A binder at this site on cytidine deaminase from Cucujiformia faces a mixed chemical problem. The surface is mostly helical, and it sets small alanines and larger hydrophobic side chains beside an arginine and a glutamine. Covering the nonpolar groups can pay for binding, but any polar group buried along with them needs a partner to replace the water it loses.

The target sequence: MSSSDPTSANVVKFASLDSETQALLRQATASRLFAYCPYSKFQVGAAVATTTGAIFGGCNIENSAYTVGICAERTALAKAISEGFQSFKAVAVIGNQENVYTTPCGACRQFMSEYGNMKIFISKSDLEHVFVTDLGQLLPHQFQSPTINQ

The starting binder, a 92-residue miniprotein: QNESEILDEIFDYLIELARILLKKGANEDTRQLIRELINALLFDKDPEELKELIKEIAEKFMKASGDDDDGEEVAKMLASIVKKFLKIYEKQ

Computed backbone of the complex, before any changes:
Amino acid sequence: MSSSDPTSANVVKFASLDSETQALLRQATASRLFAYCPYSKFQVGAAVATTTGAIFGGCNIENSAYTVGICAERTALAKAISEGFQSFKAVAVIGNQENVYTTPCGACRQFMSEYGNMKIFISKSDLEHVFVTDLGQLLPHQFQSPTINQ
Amino acid sequence: QNESEILDEIFDYLIELARILLKKGANEDTRQLIRELINALLFDKDPEELKELIKEIAEKFMKASGDDDDGEEVAKMLASIVKKFLKIYEKQ
Repeated sequence: MSSSDPTSANVVKFASLDSETQALLRQATASRLFAYCPYSKFQVGAAVATTTGAIFGGCNIENSAYTVGICAERTALAKAISEGFQSFKAVAVIGNQENVYTTPCGACRQFMSEYGNMKIFISKSDLEHVFVTDLGQLLPHQFQSPTINQ
Repeated sequence: QNESEILDEIFDYLIELARILLKKGANEDTRQLIRELINALLFDKDPEELKELIKEIAEKFMKASGDDDDGEEVAKMLASIVKKFLKIYEKQ
């Protein structure tokens, strides 16, 4: 079993999660419906929770120049940051791949890492089972900028 | 049936309603109505305020959907959402 695969120890039933986490996953599910993805036809939703409990949702936004697109996680974070939030505790990601959970891409993991560690909840839109992890597990040995002014 | 199960059913109906409306080529007014309904369900925690808002949003959806067969199905789904939400208050 690869280190990136969910296991019985880190996959839980949606119903066993607390109400705040369920609300986060539901926001990501709803946000997924608004994805602009004519090229892949693959809708992804995300939601971010601030440490104060505010929730912002986002969806993937594709572009004909593929590198110009923005993923659901960065969309959600950009909304929250544009509203003045810079402290986050959790992200939810919703995508409907058949045999794998839709984990954040590497660019999104690096983007999130600027704001510290956070819980990450990954599920399909039926919200039956949830892969529970955190950014430290998904981005081991993250880049740390050299300290210039100590 | 407890409150959590009723809210799950309401959410499922809302997601399916939104999927139907968006797939039919939702214009901006319809998209905004869908966003308002989602926000009302997910973020309004005051039972009386949420009940009143859902009824108001349901009326907007019925006007936006028109009177064709698809509009009648949307109206039935919205009526079911309102009924299920009202059951939550009966258990207080």

All structures and binding effects here are computed, not measured. The binder meets the target with its first two helices. Each variant is built on the template, meaning the best design so far, and is compared with it.

Serine in place of Asn2, with tyrosine in place of Phe43, appears beneficial to predicted binding. Phe43, on the second helix, rests against the target's Gln27 and Ile55. Tyrosine keeps the Ile55 contact and adds a hydrogen bond to Gln27, suiting a spot that is partly polar. Loop position 2 has no lasting target contact, so tyrosine is the likelier cause. Both mutations enter the template.

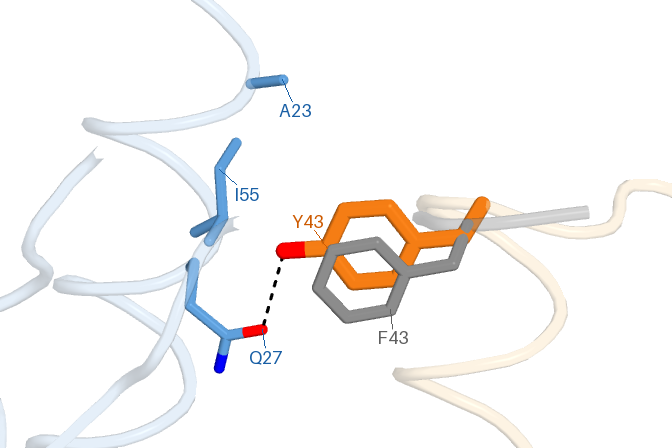
Tyrosine in place of Phe43 near the target's Gln27 and Ile55, with the old side chain gray, the new one orange and target residues blue. Here and below, any dashes link polar atoms that lie close in one sampled model; some don't hold up in repeat predictions, and the text doesn't count them.

In a word, the prediction for alanine in place of Leu21 with isoleucine in place of Leu42 is worse. Isoleucine keeps leucine's contacts with the target's Arg26 and Gln27 and also reaches Ala23, so contacts do not explain the loss. Leu21 lies off the interface, but shrinking it may weaken the binder's own packing.

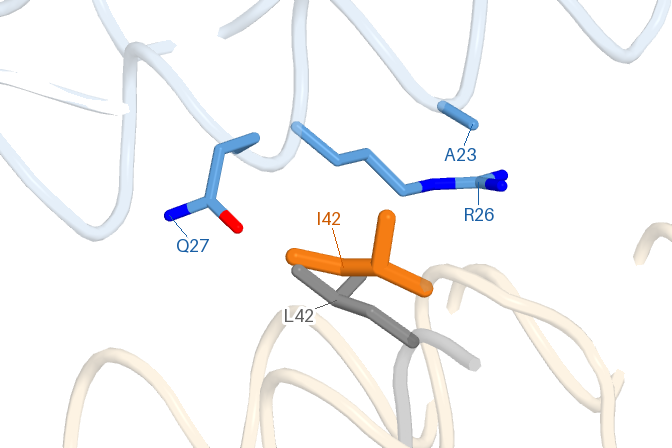
Isoleucine in place of Leu42, with the target's Ala23, Arg26 and Gln27.

Next to the template, a variant with phenylalanine in place of Ile15, isoleucine in place of Arg35 and glutamine in place of Ile38 is predicted to bind far worse. No reliable complex emerges. In the template, both isoleucines cover the target's Ala30, and Arg35 lies against its Phe34. A bulky ring and a polar amide may both fit poorly over that small, nonpolar alanine.

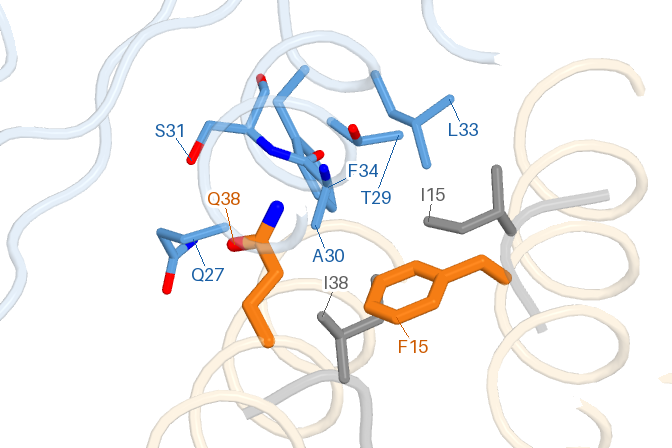
Phenylalanine in place of Ile15 and glutamine in place of Ile38, overlaid on the template's pose near the target's Ala30, Leu33 and Phe34.

With glycine in place of Ala18 and lysine in place of both Arg31 and Arg35, predicted affinity falls steeply, and the binder's placement becomes uncertain. Ala18 grazes the target's Leu33, while the arginines meet its Phe34, Arg31 only lightly. Glycine tends to destabilize helices, and lysine lacks arginine's flat guanidinium group, but these effects cannot be separated here.

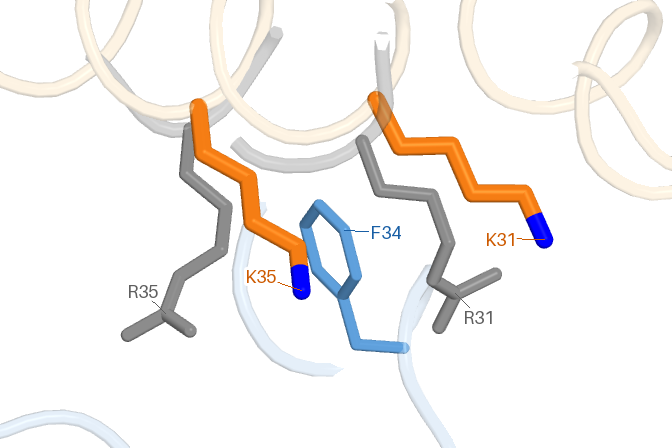
Lysine in place of Arg31 and Arg35, overlaid on the template's pose beside the target's Phe34.

Carrying asparagine in place of Asp8 and tyrosine in place of Phe11, the modelled complex appears far less stable than the template's. Its geometry is unresolved. On the first helix, Asp8 forms a salt bridge with the target's Arg26, while Phe11 lies against that arginine and Thr29. Asparagine removes the charge, and tyrosine may push a hydroxyl into a snug contact.

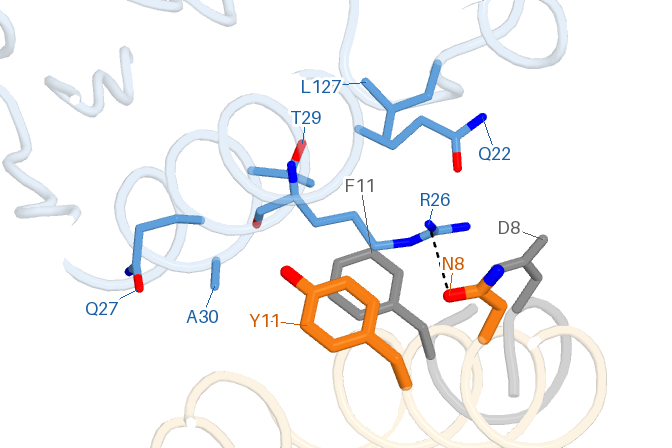
Asparagine in place of Asp8 and tyrosine in place of Phe11, near the target's Arg26, Thr29 and Leu127.

Introduced into the template, asparagine in place of Asp8 and glutamine in place of Leu42 produce a predicted loss in binding. The docking is again uncertain. Both original residues touch the target's Arg26, which plausibly loses its charge partner and some nonpolar cover at once.

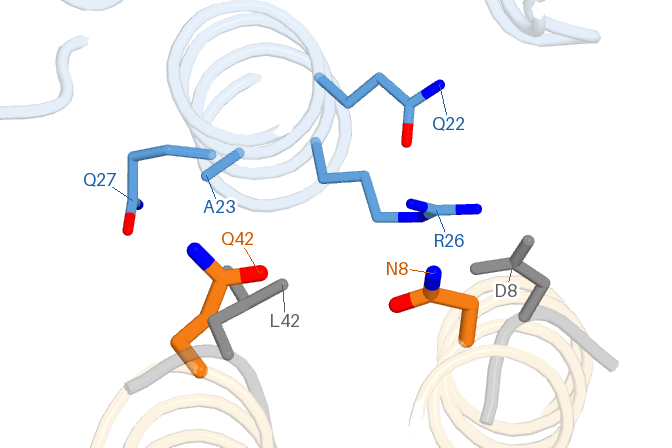
Asparagine in place of Asp8 and glutamine in place of Leu42, near the target's Arg26 and Gln27.

Valine in place of both Ile15 and Ile34, with leucine in place of Tyr43, appears highly detrimental to predicted binding. The model settles on no clear arrangement. The valines shorten side chains that reach the target's Ala30 and Leu33 and, faintly, its Phe34. Leucine cannot make tyrosine's hydrogen bond to the target's Gln27, so several small losses may add up.

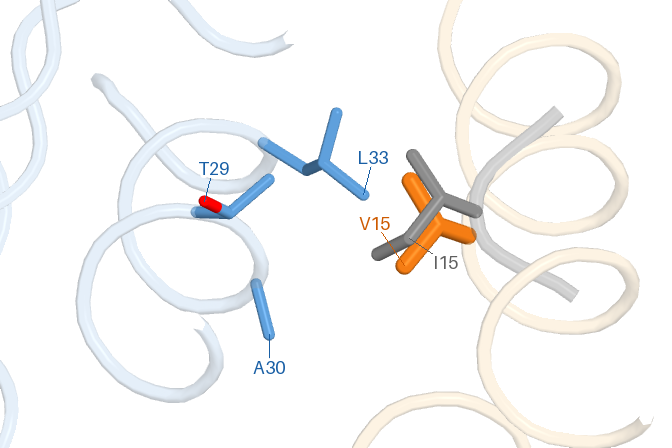
Valine in place of Ile15, with the target's Thr29, Ala30 and Leu33.

For methionine in place of Phe11, glutamine in place of Arg35 and isoleucine in place of Leu42, the prediction is much worse. There is no dependable structure to inspect. All three positions contact the target, but one suspect is the loss of Phe11's flat ring against the target's Arg26 and Thr29.

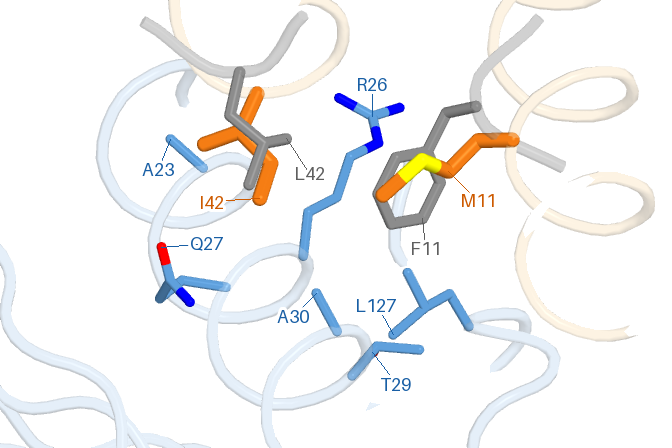
Methionine in place of Phe11 and isoleucine in place of Leu42, near the target's Ala23, Arg26 and Thr29.

Next to the template, a variant with glutamate in place of Arg19, serine in place of Gly25 and lysine in place of Arg35 is predicted to bind better. Position 19 still touches the target's Leu33, position 35 still touches its Phe34, and loop position 25 stays clear, so contacts leave the gain unexplained. Lysine at 35 is evidently tolerable, which shifts suspicion for the earlier loss toward positions 18 and 31. All three mutations carry forward.

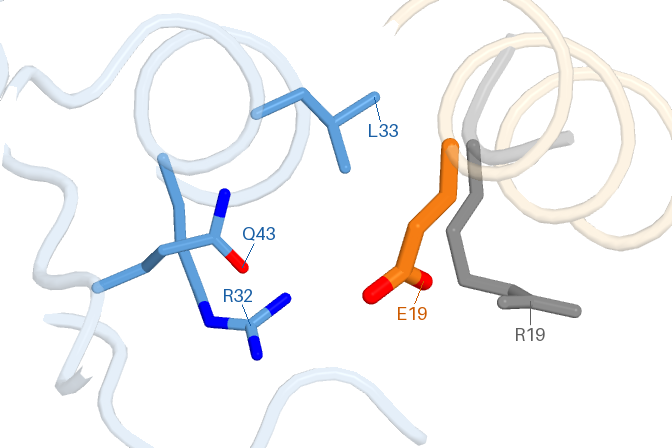
Glutamate in place of Arg19, with the target's Arg32, Leu33 and Gln43.

With alanine in place of Asp8 and tyrosine in place of Leu42, predicted affinity falls sharply. No convincing binding mode remains. Alanine cannot pair with the target's Arg26, and tyrosine may be too large for the space leucine fills against Arg26 and Gln27.

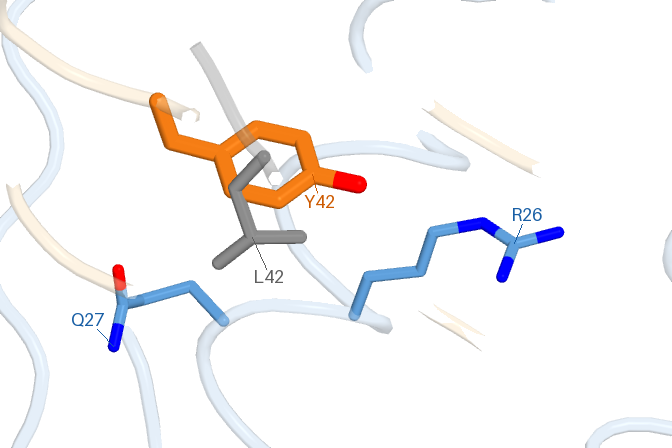
Tyrosine in place of Leu42, with the target's Arg26 and Gln27.

Carrying asparagine in place of Asp8, glutamine in place of Leu42 and phenylalanine in place of Tyr43, the modelled complex appears far less stable. The binder's position is poorly defined. This repeats an earlier unfavorable pair and also removes the hydroxyl that bonds to the target's Gln27.

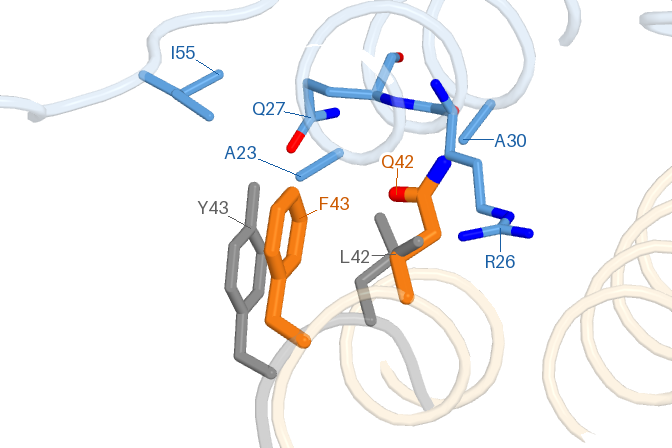
Glutamine in place of Leu42 and phenylalanine in place of Tyr43, overlaid on the template's pose near the target's Arg26, Gln27 and Ile55.

Introduced together, methionine in place of Ile15, phenylalanine in place of Leu41 and methionine in place of Lys91 produce a predicted gain in binding. Only position 15 touches the target, where methionine keeps Thr29 and Ala30 but gives up Leu33. Its flexible chain may settle more comfortably there, or the other mutations may help through the fold. The template takes all three.

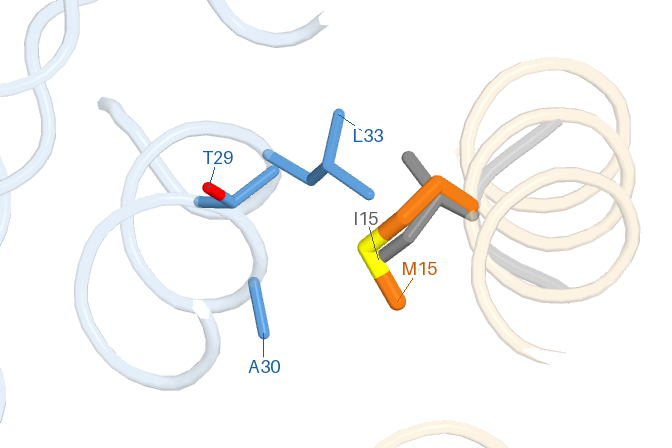
Methionine in place of Ile15, with the target's Thr29, Ala30 and Leu33.

Asparagine in place of Asp8, tyrosine in place of Leu22 and phenylalanine in place of Tyr43 appear strongly detrimental to predicted binding. The salt bridge to the target's Arg26 becomes a hydrogen bond, and position 43 merely brushes its Gln27. Tyr22 keeps the target's Phe34 but loses Leu33, while the binder's Ile38 loses touch with that same phenylalanine. Polar pairing and nonpolar packing seem to erode together.

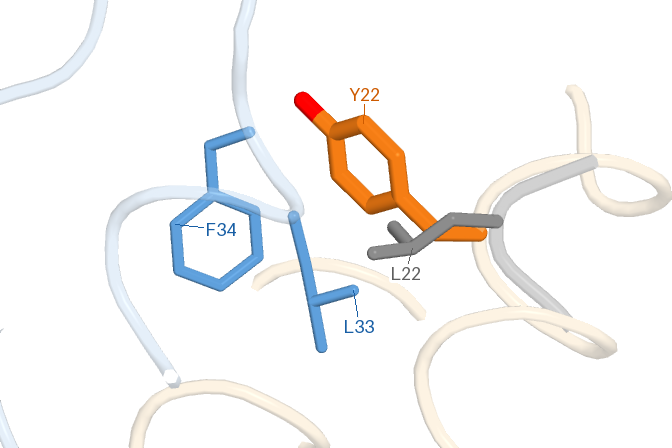
Tyrosine in place of Leu22, with the target's Leu33 and Phe34.

In a word, the prediction for glutamate in place of Asn39 with isoleucine in place of Leu42 is better. Position 39 only skims the target's Gln27, before and after, while isoleucine trades Gln27 for Ala23 and keeps Arg26. The binder's Tyr43 regains contact with the target's Ile55, and its Lys35 and Ile38 leave the target's Phe34, suggesting that the second helix reseats slightly. Isoleucine at 42 appeared in two weaker variants, so its value may depend on the accompanying mutations. Both join the template.

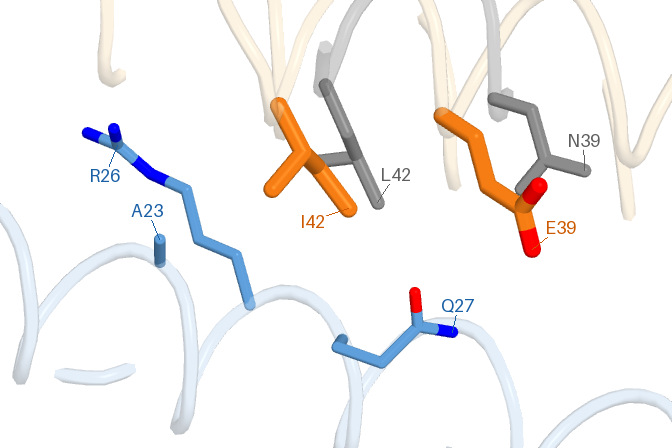
Glutamate in place of Asn39 and isoleucine in place of Leu42, near the target's Ala23, Arg26 and Gln27.

A variant with aspartate in place of Glu28 and isoleucine in place of both Val82 and Lys87 is predicted to bind about as well as the template. None of these positions holds a target contact. The binder's Lys35 returns to the target's Phe34 without evident benefit, and the template stands.

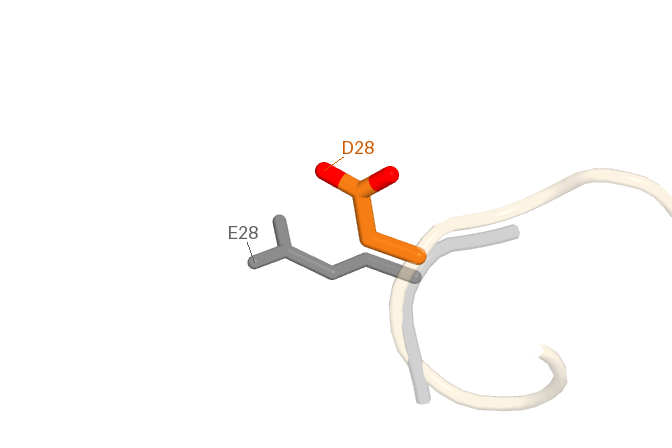
Aspartate in place of Glu28, with no target residue close enough to draw.

With phenylalanine in place of Leu22 and leucine in place of Ile42, predicted affinity falls. Phe22 keeps the target's Leu33 and Phe34, and the binder's Lys35 again reaches that phenylalanine. Leucine exchanges the target's Ala23 for Gln27. Either that exchange or extra bulk at 22 could be responsible.

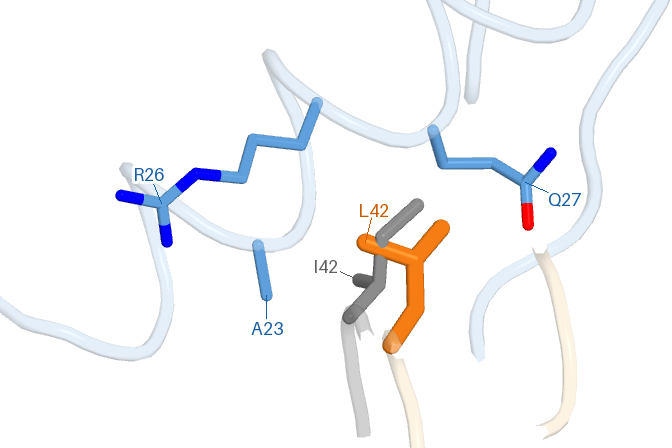
Leucine in place of Ile42, with the target's Ala23, Arg26 and Gln27.

Carrying aspartate in place of Glu28 and serine in place of Gly71, the modelled complex appears about as stable as the template's. Neither position engages the target, and the mutations are not kept.

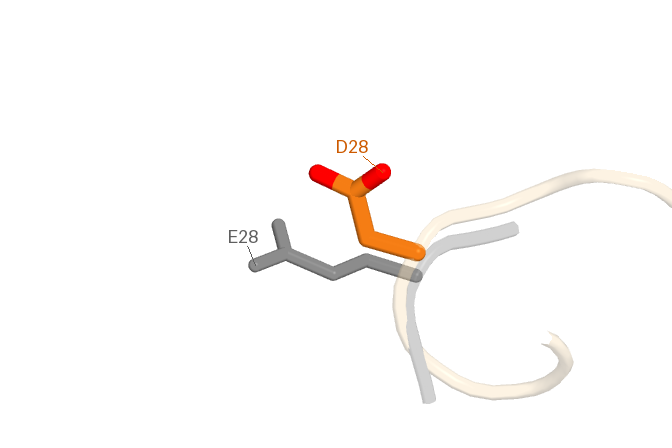
Aspartate in place of Glu28, with no target residue in range.

Introduced into the template, valine in place of Met62 and leucine in place of Val74 produce essentially no change in predicted binding. These conservative swaps lie in the third and fourth helices, off the interface, and are set aside.

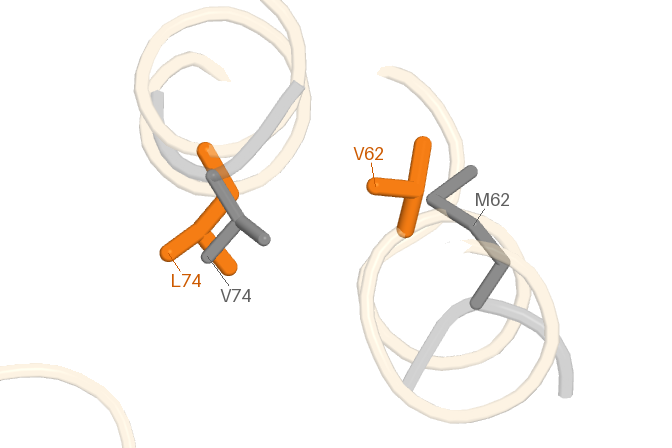
Valine in place of Met62 and leucine in place of Val74, with no target residue near enough to show.

The best design is therefore the template that last gained Glu39 and Ile42. It is predicted to bind far better than the starting binder, through a confidently modelled interface.

Its sequence: QSESEILDEIFDYLMELAEILLKKSANEDTRQLIKELIEAFIYDKDPEELKELIKEIAEKFMKASGDDDDGEEVAKMLASIVKKFLKIYEMQ

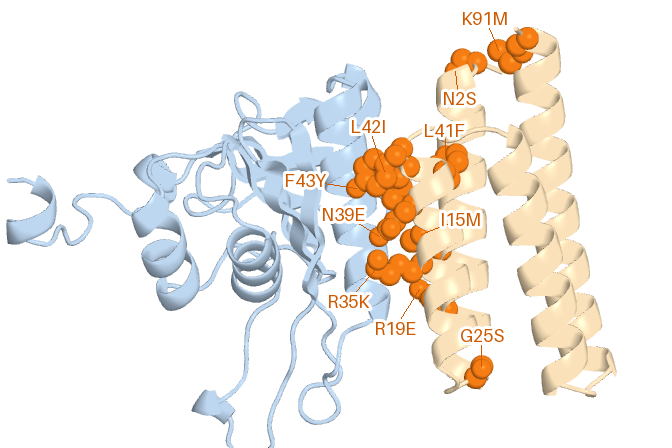
The final complex, with the target pale blue, the binder pale orange and side chains that differ from the start as orange spheres.

The predictions favor a nonpolar core with two polar anchors. Binder position 8 supplies an acid for the target's Arg26, and position 43 a tyrosine that bonds to its Gln27 while touching Ile55. The core uses phenylalanine at 11 against the target's Arg26, Thr29 and Leu127, methionine at 15 and isoleucine at 38 over its Ala30, and isoleucine at 42 against its Ala23 and Arg26. Leucine at 22 covers the target's Leu33 and Phe34, flanked by Glu19 and Arg31.

The predictions disfavor removing either anchor, replacing Phe11, putting aromatic rings at 15, 22 or 42, and placing glutamine at 38 or 42. Because the mutations always came in groups, these preferences are inferences from combinations, and none is established for a single residue.